Minibinder mutations against the bacterial toxin RelE

The starting design is a 78-residue minibinder that lays its third strand along an N-terminal strand of RelE, the toxin of the bacterial RelEB toxin-antitoxin system. Nothing here is measured: all structures and effects are computed predictions.

Target sequence: MNWLFIESTIFMRMRRSYLNDGEFNELQNLLLMYPLTGDVIQGTGGLRKLRFKRGTSGKRGGLRVIYCHRHCAETIYLLAIYRKGEMSDLSPVQKQQIKRFMEAWLDEQT

Starting design: MKDKVEIKVYNKGDKVVASIRIRAKSGSSALKLLREYGRKYFPEEVVKKLLREIEKLGKTNFNLALFLKEEDLKLSLK

Backbone model:
């Protein structure tokens, strides 16, 4: 079993503000153990939102991680990370754009 | 700027993690770098998986973390 994590450009940039390497490792281990723990975001073609708490740090504990889990490919795609309330909800247009991207990216014809 | 590949391999509990960072001038350059360097560290089926996933994204700058067993690593036999 060789699980692959891929960071989007947005996730790479935003992670610098929220997680050190050890905390990022904790996130990865959580998703390896419980990949379906995040709630499905309706209308996005399968994205999930995880509420992630960093260790015992109080102020920084309320993080949200947007990700996709592809069991067949043993791949987790990390799309975004932010504090609750720091990012607007996705618009219907954004959800549709994400859904189209996910469908194209997830096309496993061979 | 030159194309760059950084691969770090380290133990993490009972797993091995390969952290891969690529910066390239084009998507095709990124795939060539990943193929060339990946063949040095990983079995062919792992390299094929990496290339397949990255080709779909068409990106020139990305971070990967590959979690694998020590026996799947070709890093060094020295």
């Amino acid at each position: 079993m060789n699980w692959l994590f891929i960071e989007s450009t947005i996730f790479m940039r935003m992670r610098r503000s929220y997680l050190n390497d050890g905390e990022f490792n904790e996130l990865q281990n959580l998703l390896l153990m419980y990949p379906l723990t995040g709630d499905v975001i309706q209308g996005t073609g399968g994205l999930r939102k995880l509420r992630f708490k960093r260790g015992t740090s109080g102020k920084r504990g309320g993080l949200r991680v947007i990700y996709c889990h592809r069991h067949c490919a043993e791949t987790i795609y990390l799309l975004a990370i932010y504090r609750k309330g720091e990012m607007s909800d996705l618009s219907p247009v954004q959800k549709q754009q994400i859904k189209r991207f996910m469908e194209a990216w997830l096309d496993e014809q061979t | 700027m030159k194309d760059k590949v950084e691969i770090k391999v380290y133990n993490k509990g009972d797993k091995v993690v390969a952290s891969i960072r690529i910066r390239a001038k084009s998507g095709s350059s990124a795939l060539k770098l990943l193929r060339e360097y990946g063949r040095k560290y990983f079995p062919e089926e792992v390299v094929k998986k990496l290339l397949r996933e990255i080709e779909k994204l068409g990106k020139t700058n990305f971070n990967l973390a590959l979690f694998l067993k020590e026996e799947d690593l070709k890093l060094s036999l020295k």

Binder N63, A65 and F67 form backbone hydrogen bonds with target E7, F5 and W3, respectively. The binder's second helix rests on target L4, and the following loop reaches target F101 and W105. Mutations are always in the binder, and each variant is built on and compared with the incumbent, the best design so far.

1. The L57V+L64Y mutations are predicted to severely compromise affinity, leaving no reliable binding mode. In the incumbent, L57 sits against target I6, Y77, F101 and W105, and L64 against target L4 and I6. Valine may fall short, or tyrosine may crowd the strand; the pair cannot separate these explanations.

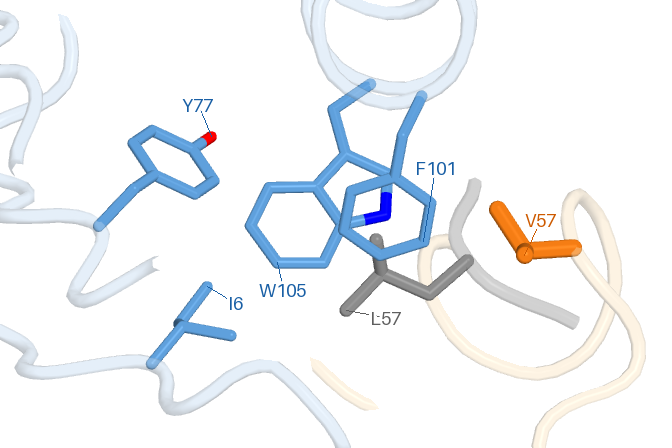
L57V beside target I6, Y77, F101 and W105, with the old side chain gray, the new one orange and target residues blue. In every panel, a dashed line is a polar contact in that particular model; the text follows the consensus of the predictions, so the two can differ.

2. Per the model, I54M probably impairs recognition of the target. I54, in the second helix, has no consistent target contact, whereas methionine reaches target I6. Binder K56 and L68 also gain contacts, but L57 loses target W105, which may outweigh them.

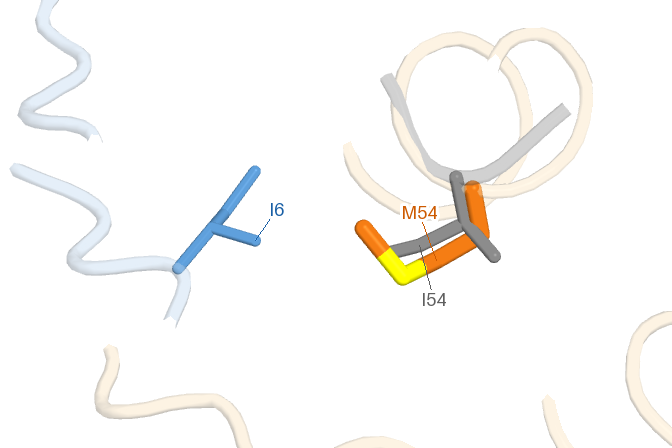
I54M beside target I6.

3. Predicted affinity after K12F+E53Q+L66I: sharply reduced, with no dependable placement. The mutations replace a lysine lying against polar target N25, remove the charge that pairs E53 with target R70, and reshape the leucine against target N2 and L4. Any could contribute.

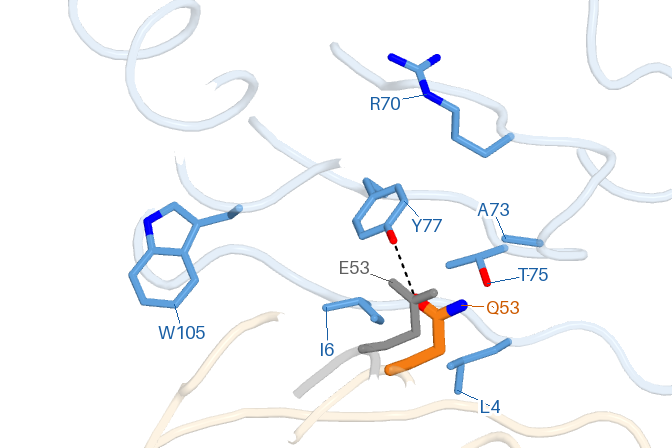
E53Q among target L4, I6, R70, Y77 and W105.

4. Probably, E53K+K56E+F67A leaves the binder binding much less tightly, as the model finds no convincing complex. E53K puts a positive charge near target R70, although K56E removes one. F67A strips the ring that covers target F5, Q28 and L32, plausibly a costly loss.

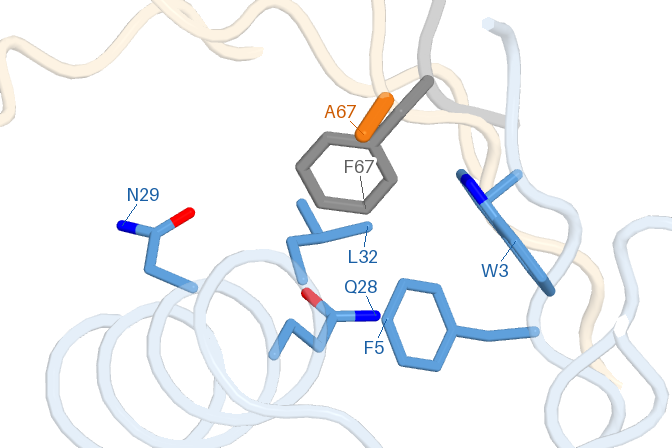
F67A beside target W3, F5, Q28 and L32.

5. The K59E+F62W mutations boost predicted affinity, and this variant becomes the incumbent. On the third strand, F62 only grazes target M12, while the larger tryptophan packs against target I6. Loop position 59 stays marginal, near target T9. Binder E53 gains a hydrogen bond to target Y77 and K56 no longer sits close to the like charge of target R70, though L57 loses target I6 and W105. Better hydrophobic coverage may help, but neither mutation is tested alone.

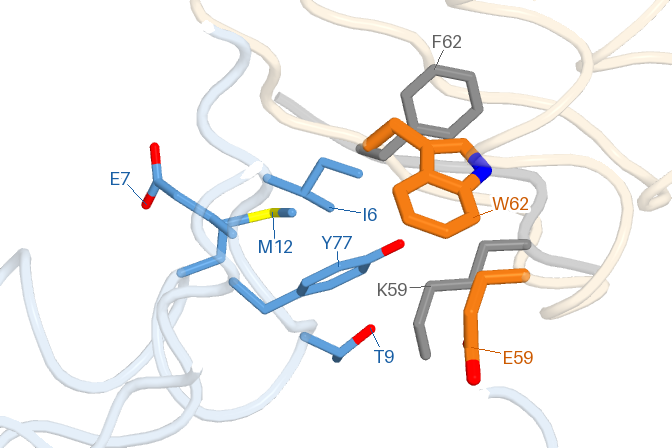
F62W and K59E near target I6, T9, M12 and Y77.

6. Per the model, Y10M probably leaves recognition intact, and the incumbent stays. Neither side chain holds a target contact from this first-strand position. Binder K12 slips off target N25 at no evident cost.

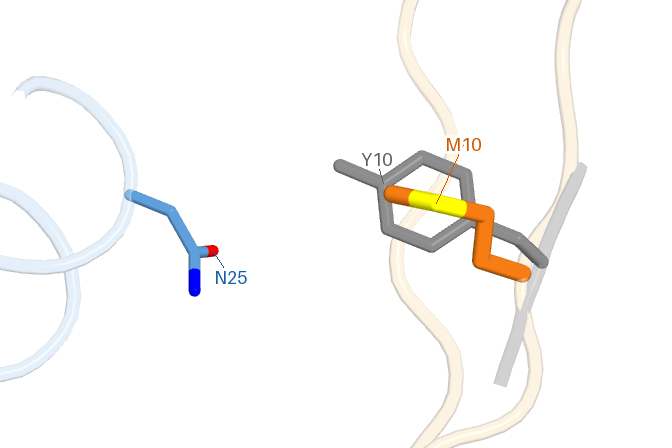
Y10M near target N25.

7. Predicted affinity after L50V+F67K: greatly reduced, without a settled binding mode. Valine shortens the helix side chain on target L4. Lysine puts a charge where the phenyl ring meets target F5 and L32, a likely mismatch for that nonpolar surface.

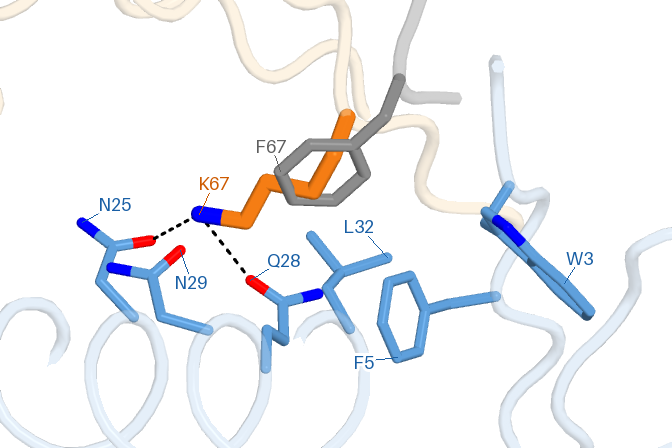
F67K beside target W3, F5, Q28 and L32.

8. Probably, L57N+L66F+F67Y leaves the binder binding far less tightly; its placement becomes unreliable. Asparagine brings a polar group to target F101, phenylalanine adds bulk by target N2 and L4, and tyrosine adds a hydroxyl near target F5 and L32. Their separate costs are unknown.

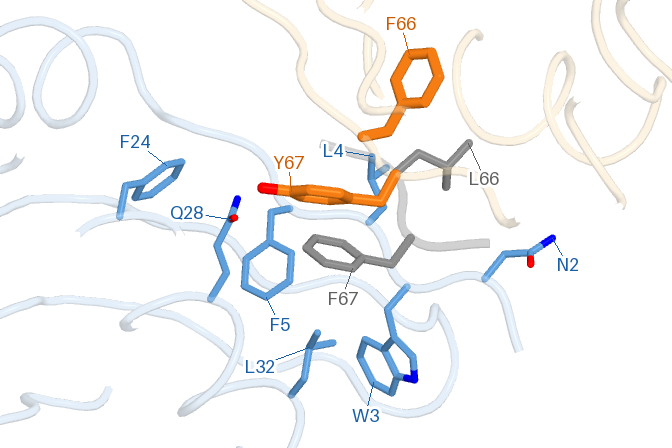
F67Y and L66F, overlaid on the earlier design's pose, near target N2, L4, F5, Q28 and L32.

9. The A65T mutation boosts predicted affinity and is carried forward. Threonine keeps alanine's backbone bond to target F5, and also packs against and hydrogen-bonds to target Q28. Binder K56 loses target E108. Threonine's branched shape suits a strand, and its hydroxyl suits the neighbouring amide, which likely explains the gain.

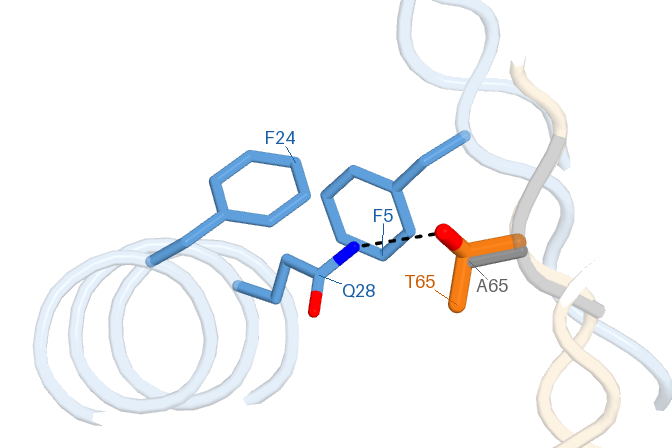
A65T beside target F5, F24 and Q28.

10. Per the model, E53Q+S76P probably preserves recognition, so the incumbent stands. Glutamine loses glutamate's contact with target I6 but keeps target L4 and the hydrogen bonds to target Y77 and W105, suggesting the charge is dispensable here. Loop position 76 has no lasting target contact with either residue.

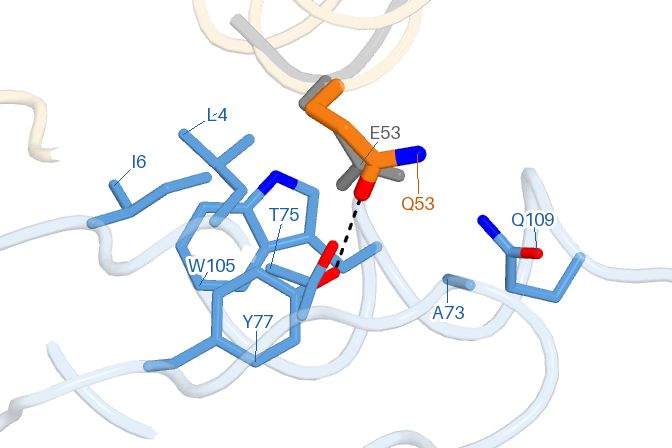
E53Q among target L4, I6, Y77 and W105.

11. Predicted affinity after L57A+L66E: sharply reduced, with no credible docked arrangement. Alanine removes most of the leucine now lying against target F101, A104 and W105, and glutamate places a charge by target L4. Both plausibly undermine hydrophobic packing.

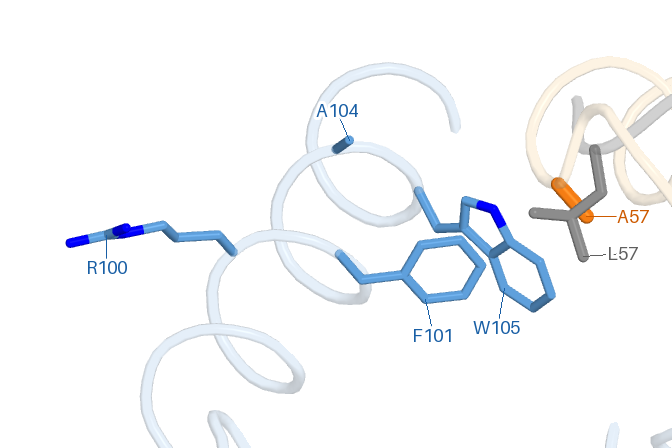
L57A beside target R100, F101, A104 and W105.

12. Probably, N61E leaves the binder binding just as tightly, and it is not retained. On the third strand, the longer glutamate packs against target M12, which asparagine only brushes. Binder E53 gains packing with target Y77, but K12 and T65 lose theirs with target N25 and Q28, perhaps cancelling the benefit.

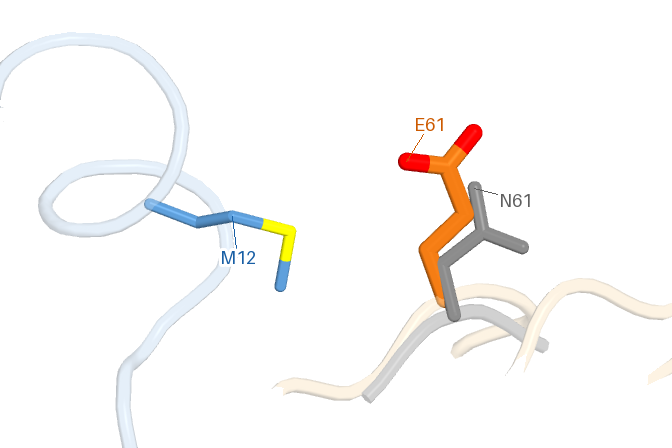
N61E beside target M12.

13. The L50V mutation is predicted to spare affinity, and the incumbent is unchanged. Valine still reaches target L4, while nearby hydrogen bonds rearrange. This tolerance points to F67K as the likelier problem in variant 7, although that variant lacks A65T.

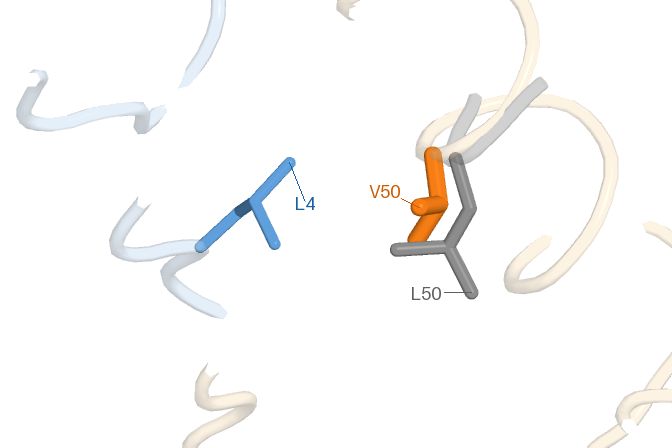
L50V beside target L4.

14. Per the model, K56V probably leaves recognition intact; the incumbent remains. Lysine and valine both rest on target A104, so this loop contact appears not to need a charge or a long side chain.

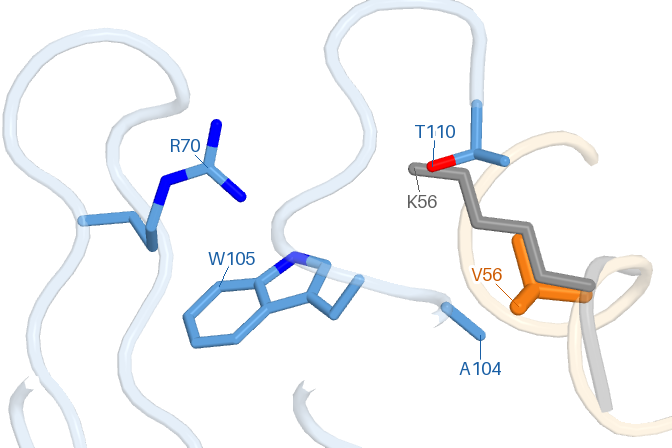
K56V near target R70, A104 and W105.

15. Predicted affinity after I54M+L68M: essentially unchanged, and neither is kept. At the end of the third strand, M68 touches target N2 as leucine does. M54 makes no stable target contact this time, unlike in variant 2, so its effect may depend on its surroundings.

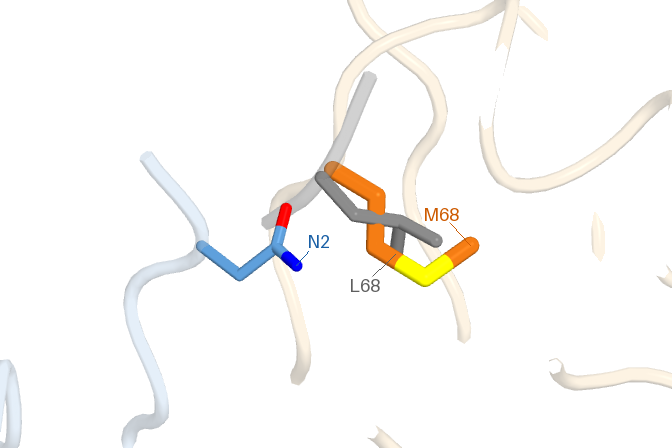
L68M beside target N2.

16. Probably, K12Q+E53Q+N61E leaves the binder binding more tightly, and the variant becomes the incumbent. On the first strand, Q12 hydrogen-bonds to target N25 and N29, where lysine only packs against N25. Q53 keeps its hydrogen bonds and trades packing on target L4 for Y77, E61 reaches target M12, and the L57 backbone bonds to target R100. E53Q and N61E appear in earlier neutral variants, making the new amide pairing an attractive explanation, but K12Q is never isolated.

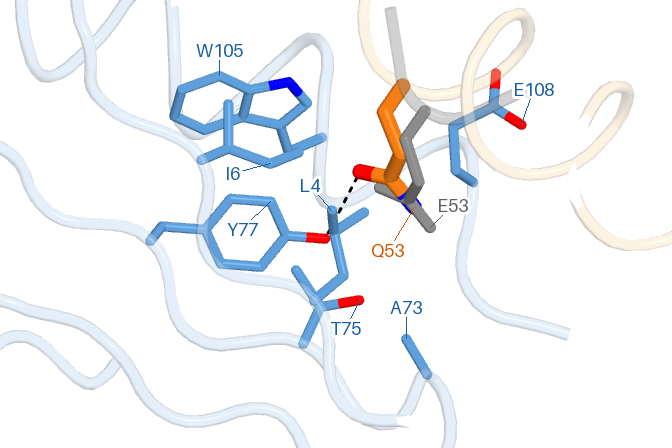
E53Q among target L4, I6, Y77 and W105.

The best design overall is variant 16, carrying K12Q+E53Q+K59E+N61E+F62W+A65T. It is predicted to bind far better than the start, with a confidently modelled interface in which E59 now forms a salt bridge with target R100.

Final design: MKDKVEIKVYNQGDKVVASIRIRAKSGSSALKLLREYGRKYFPEEVVKKLLRQIEKLGETEWNLTLFLKEEDLKLSLK

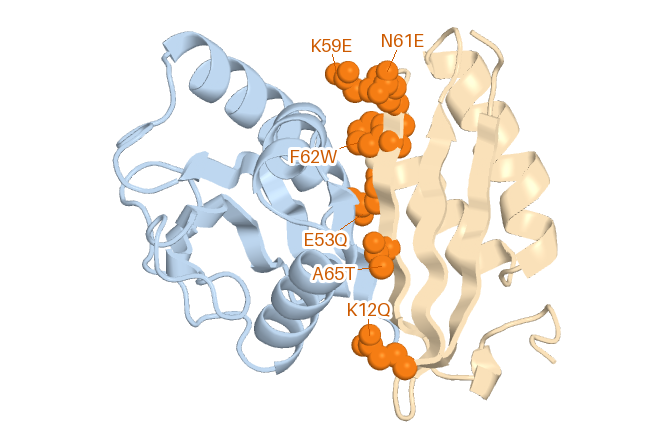
The whole final complex, target pale blue and binder pale orange, with side chains that differ from the start as orange spheres.

Against RelE, the predictions favor a strand paired through binder positions 63, 65 and 67 with target E7, F5 and W3, flanked by hydrophobic side chains. These are W62 and L64 on target I6, L66 and either leucine or valine at 50 on target L4, F67 on target F5 and L32, and L57 on target F101 and W105. At the polar margins they favor hydrogen-bonding partners: threonine at 65 for target Q28, glutamine or glutamate at 53 for target Y77 and, less certainly, glutamine at 12 for target N25 and N29. Positions 10, 56, 61, 68 and 76 tolerate the replacements tried.

The predictions argue against shrinking L57, putting charge at 66 or 67, or otherwise disturbing L64, L66 and F67. Every variant that changes one of these four residues loses its reliable binding mode, though each carries several mutations, so the warning is firmer for the group than for any one position.